# Tuning a helical minibinder against a phage head-tail adapter protein

This site on the phage head-tail adapter protein from Enterococcaceae posed a mixed chemical problem. Its strands and loops carried many acidic side chains right beside hydrophobic ones, and covering nonpolar surface can be costly when it also strips water from a neighboring carboxylate.

Target sequence: MFDLEVTLLHQDGFTENKVGDKVPLYKEIEIFAKELPISRSEYYFAGQANIEISRLIVIHPFEYANEKILKIEGEQYSVIKQYKVDNENLELTLKQKVGNK

Starting minibinder, 93 residues: HHNLNTPKAKALQAEIAELEGIVAVYDKKWKDYRALGRDLRKQLEAVPDQDSPEAKKLRAQISDATGSLGMYIRKSIAVRNKLNAVKEELAKQ

Backbone model:
């Protein structure tokens, strides 16, 4: 069931920071998703601690306007793949935008 | 440079105000349906038998609320795209 709360960051213009750089403005669109199992994209090799978290979620296609960033439970993810399964199910493959630990 | 008191600039400003009102209406609607969907999920969680007619009815209500949520999100985004285009046109004046 679609009961995971997800925030899509929909780009809605730009602003300037204090040094004059253009930064995107985001409108937060809050929807419900379903999370599916996914093979972890991380392995521990010889004591390595680099962890890249991948998540697979399903949303309705009509809720999505090609947002590249979303939040789940306060953590940002990049949308790296989208796959429309059918008219009711759009799969988004997510990777952590900033590494954990 | 440009003059924001021209008839064209004033017409664009009026259109911006109208579109901002429409966006606000659609944003309120999808936020209300999100709140309804969250409440229905809490009710479903409280049902002892998840195969009961009560649980099935709640799932149907959640599905209906999710459809409405998505429709008003889509409407809001469409109007925002037009709003941004009008704002860009005003900036050229």
């Amino acid at each position: 069931m679609f009961d995971l709360e997800v925030t899509l960051l929909h780009q809605d213009g730009f602003t300037e920071n204090k040094v004059g750089d253009k930064v995107p403005l985001y409108k937060e669109i809050e929807i419900f998703a379903k999370e599916l199992p996914i093979s972890r994209s991380e392995y521990y090799f010889a004591g390595q601690a680099n962890i890249e978290i991948s998540r697979l979620i399903v949303i309705h296609p009509f809720e999505y306007a090609n947002e590249k960033i979303l939040k789940i439970e306060g953590e940002q993810y990049s949308v790296i793949k989208q796959y429309k399964v059918d008219n009711e199910n759009l799969e988004l493959t997510l990777k952590q935008k900033v590494g954990n630990k | 440079h440009h003059n924001l008191n021209t008839p064209k600039a004033k017409a664009l400003q009026a259109e911006i105000a109208e579109l901002e009102g429409i966006v606000a209406v659609y944003d309120k609607k999808w936020k209300d349906y999100r709140a309804l969907g969250r409440d229905l999920r809490k009710q479903l969680e409280a049902v002892p038998d998840q195969d009961s007619p009560e649980a099935k009815k709640l799932r149907a209500q959640i599905s209906d609320a999710t459809g409405s949520l998505g429709m008003y999100i889509r409407k809001s985004i469409a109007v925002r795209n037009k709003l941004n285009a009008v704002k860009e046109e005003l900036a050229k004046q």

All structures and binding changes here were computed rather than measured. Each variant was built on and compared with the best design so far, called the template, and every mutation was in the binder.

## R34L and R38H

Variant R34L/R38H had lower predicted target affinity than the template. On binder helix 1, R34 had lain against target E30 and F32 and paired with E30, while R38 had paired with target E5. Losing those salt bridges may have hurt, but the variant could not be placed reliably, and the two effects were not separable.

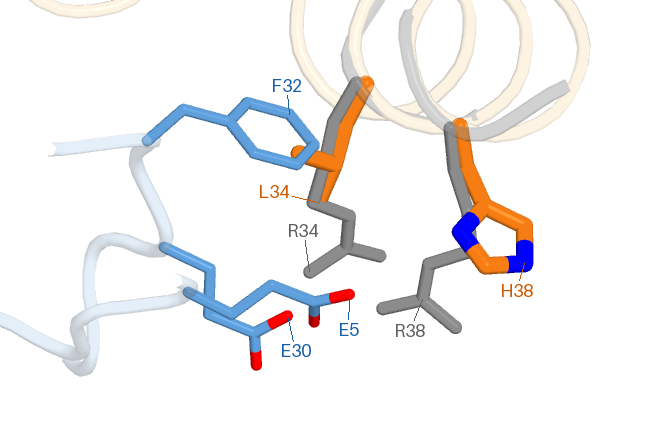
R34L and R38H overlaid on the template's pose near target E5, E30 and F32, with old side chains gray, new ones orange and target residues blue. Here and below, any dashes link polar atoms that lie close in one sampled model; some don't hold up in repeat predictions, and the text doesn't count them.

## I73F

With I73F, predicted affinity fell. I73, on binder helix 2, had rested against target I29. No trustworthy complex emerged, so poor accommodation of the larger ring was only an inference.

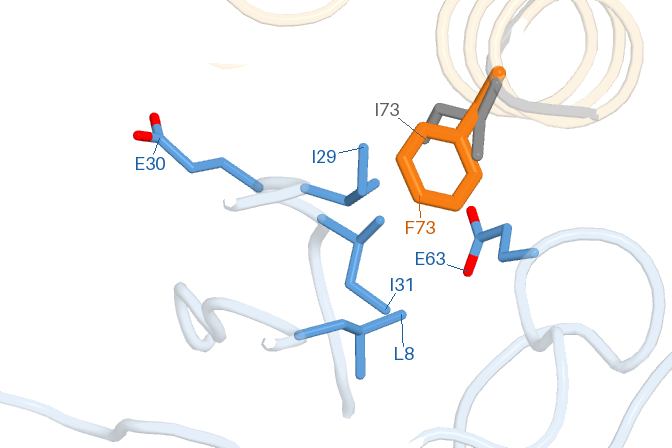
I73F overlaid on the template's pose near target L8, I29, E30, I31 and E63.

## L69F

With L69F, the design likely ranked below the template in predicted binding. L69, on helix 2, had only grazed target E30, I31, F32 and E63. The gap may not have suited a rigid phenyl ring, although the variant's geometry was uncertain.

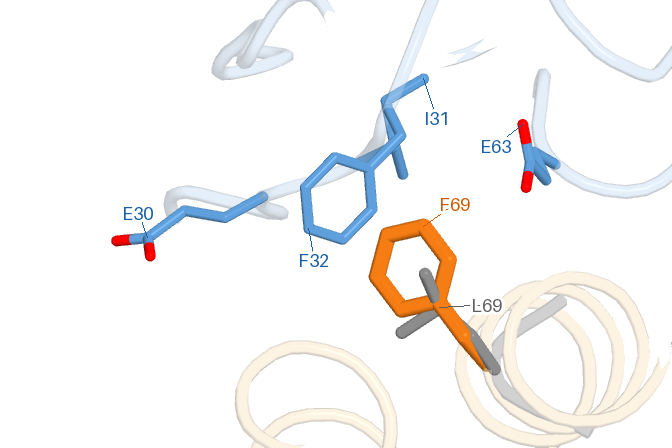
L69F overlaid on the template's pose near target E30, I31, F32 and E63.

## R41I

Following R41I, the target was predicted to be bound worse than by the template. R41, on helix 1, had hydrogen-bonded to the backbone of target F2 and leaned on D3 and F32. Isoleucine cannot make that bond, which may have mattered in this template, but no dependable pose was available to check.

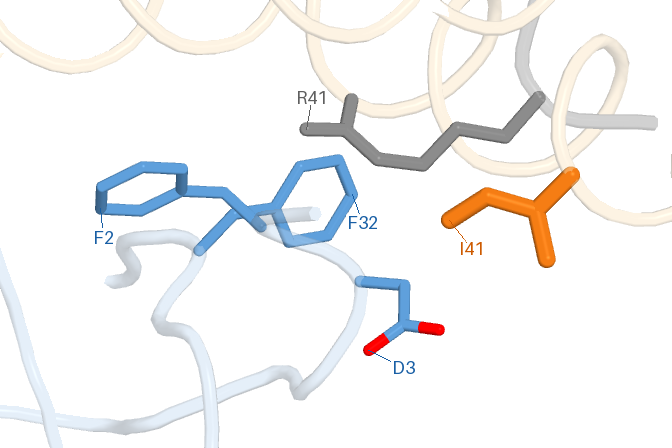
R41I beside target F2, D3 and F32.

## D27S and L69M

Variant D27S/L69M had lower computed affinity than the template. Binder D27, on helix 1, had only brushed target K27, and binder L69 had been similarly light in its contacts. With the new binding mode unresolved, the contacts did not explain the loss.

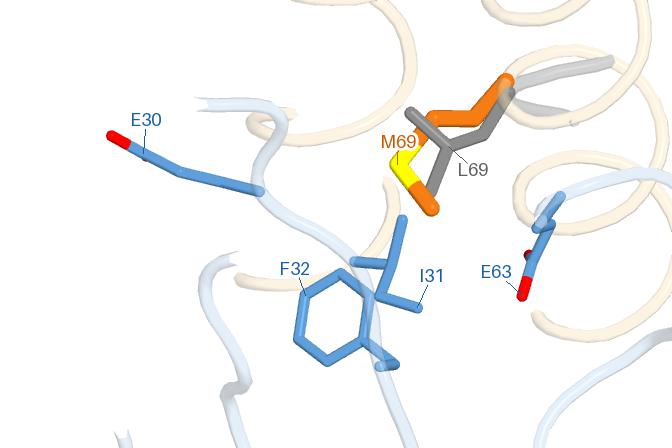
L69M overlaid on the template's pose near target E30, I31, F32 and E63.

## G70F and M71I

With G70F and M71I, modelled affinity dropped. On helix 2, G70 had sat just within reach of target F62 and E63, while M71 had no consistent partner. A ring replacing glycine could have crowded the interface, but the pose was uncertain and neither mutation was tested alone.

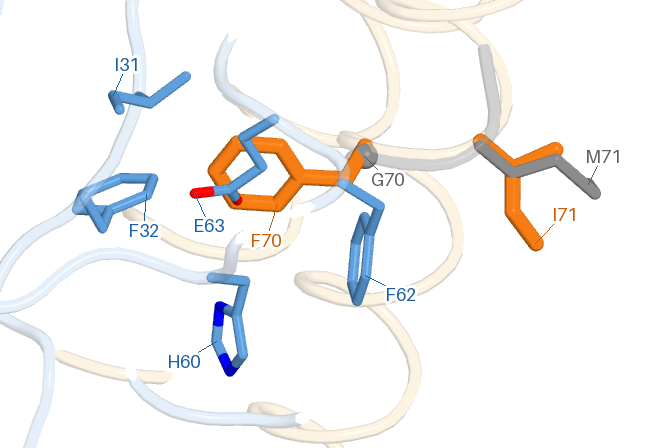
G70F and M71I overlaid on the template's pose near target H60, F62 and E63.

## E45K

With E45K, the design likely ranked far above the template in predicted binding. E45, on helix 1, had made no lasting target contact, whereas lysine formed a salt bridge with target D3. Reversing the charge probably turned repulsion near this acidic residue into attraction. This variant became the template.

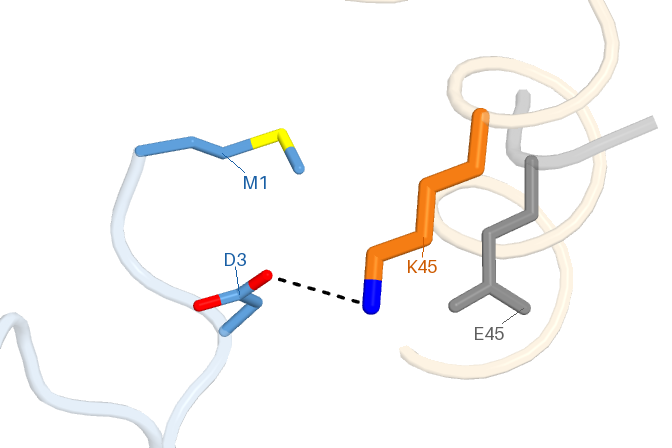
E45K beside target M1 and D3.

## L44M and L69F

Following L44M and L69F, the target was expected to be bound far worse than by the new template. L44, on helix 1, had contacted target M1, and the variant could not be positioned with confidence. L69F was a suspect, having already fared poorly alone, but L44M may have contributed.

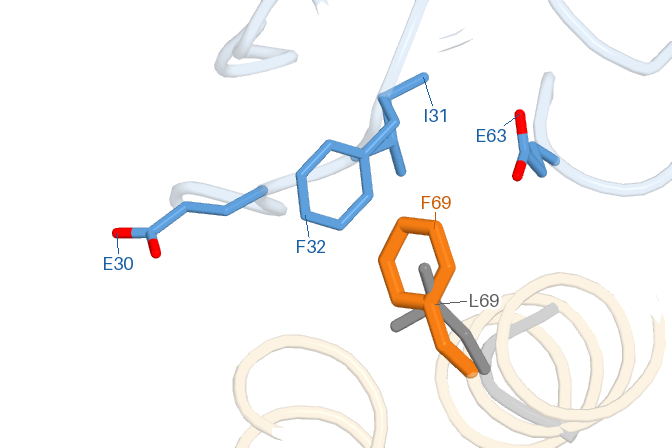
L69F overlaid on the template's pose near target E30, I31, F32 and E63.

## R34F

Variant R34F had much higher predicted affinity than the template. The arginine's salt bridges to target E5 and E30 disappeared, and the ring lay across target E5, E30, I31 and F32. These strand residues apparently offered a good nonpolar platform, including the glutamates' methylene groups. The earlier leucine, paired with R38H, had not been a clean test of hydrophobicity here. R34F was carried forward.

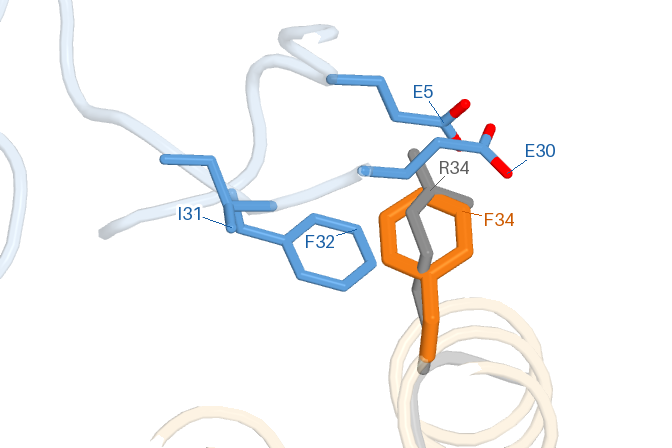
R34F beside target E5, E30, I31 and F32.

## R74M and R80A

With R74M and R80A, both on helix 2, predicted affinity rose. Position 74 traded packing and a backbone hydrogen bond at target F62 for packing against target E63 and Y64. A80 gave up a salt bridge to target D12 but removed a positive charge near target K27.

Elsewhere, binder S76 gained a hydrogen bond to target K27, and binder K31 no longer sat near that lysine. Binder W30 and T66 also reached target E28 and F62, respectively. Better packing and less repulsion were both plausible causes, and the two mutations entered the template together.

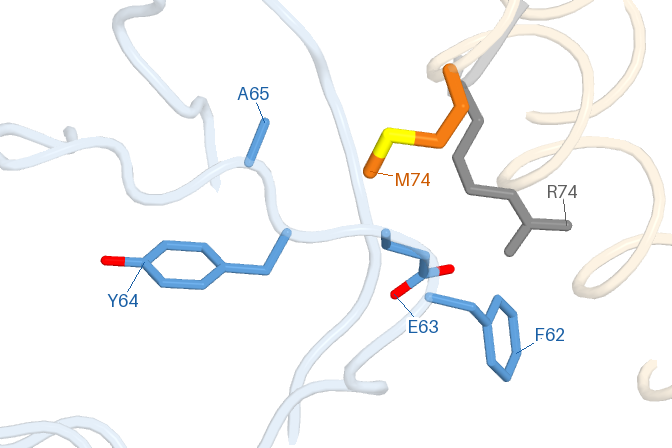
R74M beside target F62, E63, Y64 and A65.

## K29Q and L69Q

With K29Q and L69Q, the design likely ranked alongside the template in predicted binding. Position 29, on helix 1, had no regular target partner before or after. Binder Q69 added a hydrogen bond to the backbone of target E30, perhaps only repaying the cost of desolvating its amide. Neither mutation was kept.

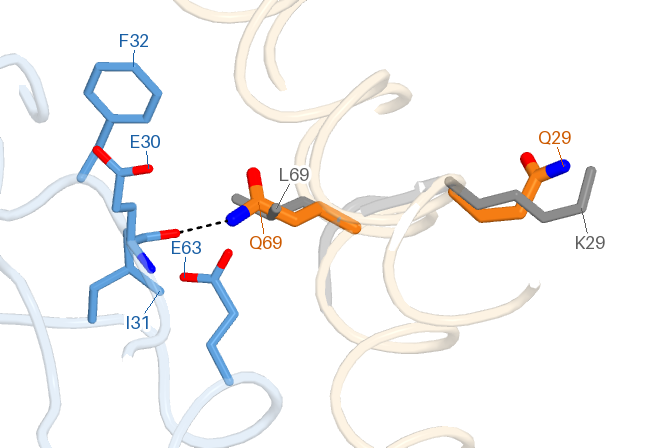
L69Q and K29Q, shown with target E30, I31, F32 and E63.

## K45H

Following K45H, the target was predicted to be bound about as well as by the template. Histidine replaced the salt bridge to target D3 with a hydrogen bond, while binder R41 switched from packing against D3 to pairing with its charge. That handover may have compensated. The template kept K45.

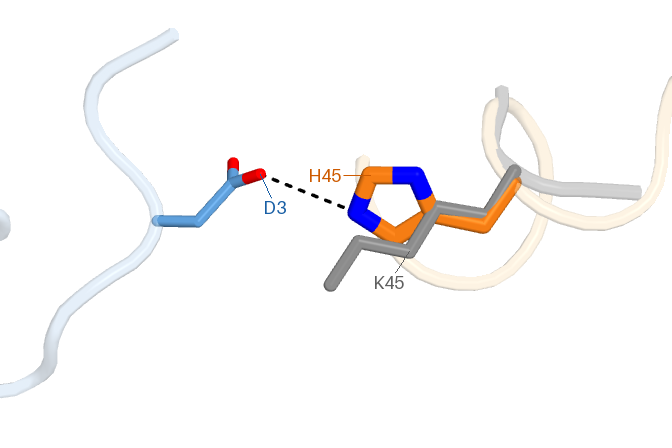
K45H beside target D3.

## R41I

Variant R41I, made on the current template, had similar predicted affinity. Isoleucine lost the bond to target F2 but still covered D3 and F32. Binder R38 gained packing against target F32, as did binder K45 against target M1 and D3, while binder W30 lost touch with target E28. Given the earlier result, the intervening mutations seemed to have made the arginine dispensable, though it was retained.

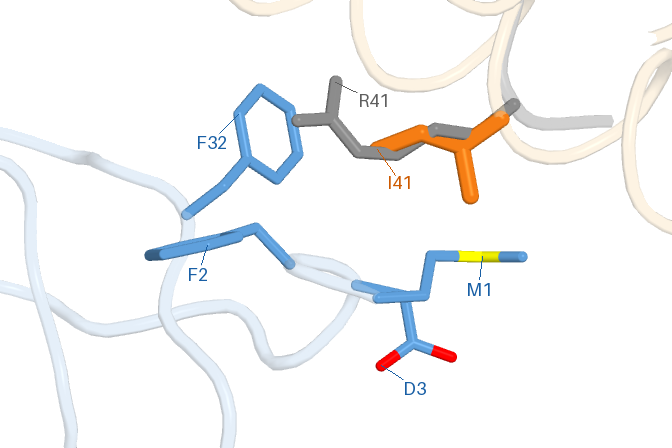
R41I beside target M1, F2, D3 and F32.

## L44E

With L44E, computed affinity stayed about where it was. Leucine had rested on target M1, which glutamate scarcely reached, suggesting that this contact at the target's N-terminus contributed little. L44 stayed.

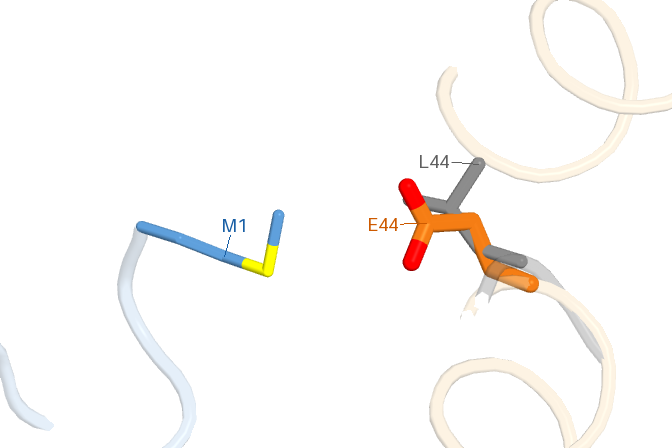
L44E beside target M1.

## G70I

With G70I, the design likely ranked below the template in modelled binding. Isoleucine pressed against target H60, F62 and E63, but binder T66 lost target F62, and binder M74 lost target E63 and Y64. The added bulk probably propped helix 2 away from the surface, consistent with the earlier variant containing G70F.

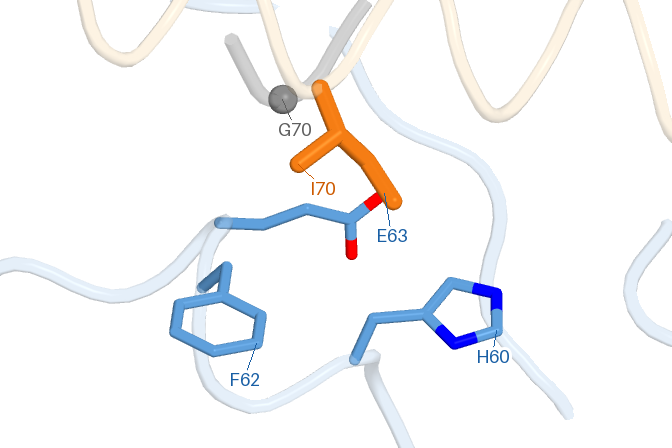
G70I beside target H60, F62 and E63.

## L69Q and A80S

Following L69Q and A80S, the target was expected to be bound about as well as by the template. Binder Q69 again hydrogen-bonded to the backbone of target E30, and binder S80 to target K27. These bonds may simply have replaced ones to water, and the pair was not kept.

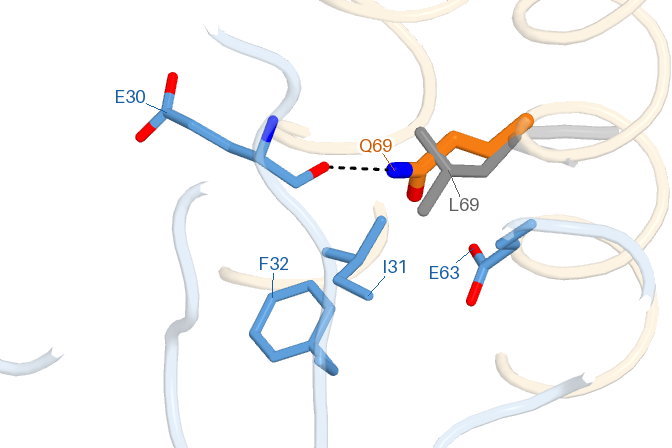
L69Q beside target E30, I31, F32 and E63.

## L69H

Variant L69H had predicted affinity similar to the template's. Histidine hydrogen-bonded to target E63 and the E30 backbone and nestled against I31 and E63, while binder R38 gained a salt bridge to target E30. The extra contacts did not explain the unchanged outcome, and L69 stayed.

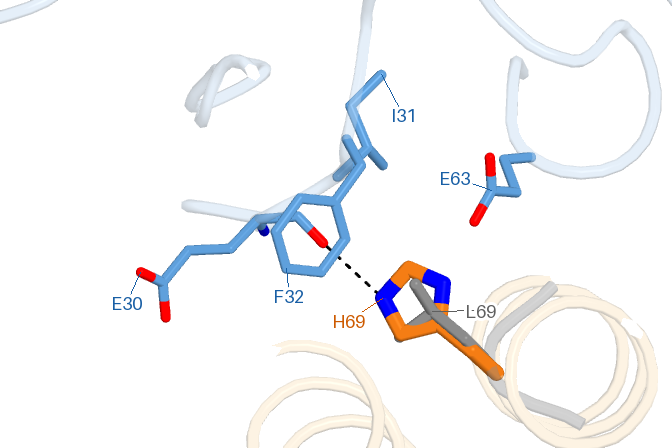
L69H beside target E30, I31, F32 and E63.

## The design with R34F, E45K, R74M and R80A

The best design overall carried these four mutations and ranked far above the start in predicted binding, with a confidently modelled interface.

Final sequence: HHNLNTPKAKALQAEIAELEGIVAVYDKKWKDYFALGRDLRKQLKAVPDQDSPEAKKLRAQISDATGSLGMYIMKSIAVANKLNAVKEELAKQ

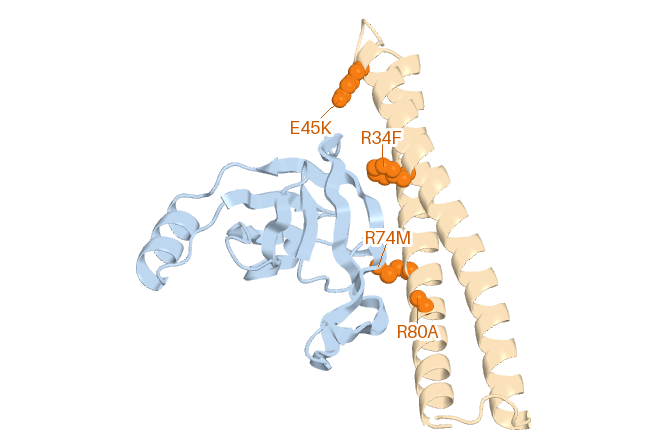
The final complex, with the target pale blue, the binder pale orange and the side chains changed by R34F, E45K, R74M and R80A as orange spheres.

## What this target wanted from a binder

On binder helix 1, the predictions most clearly favored an aromatic ring at 34, over target E5 and E30 to F32, and a partner for target D3 at 45, either lysine or a hydrogen-bonding histidine. Binder W30 covered target E28 to E30, while binder D27 and R38 paired with target K27 and E5, though none of these three was tested alone.

On helix 2, they favored isoleucine at 73 against target I29, glycine at 70, and the combination of methionine at 74 with a small, uncharged residue at 80. Once the rest was in place, binder positions 41, 44 and 69 tolerated some change without benefit.

The predictions argued against glutamate at 45, bulk at 70, and phenylalanine at 69 or 73. Extra hydrogen bonds alone were not enough to improve computed binding.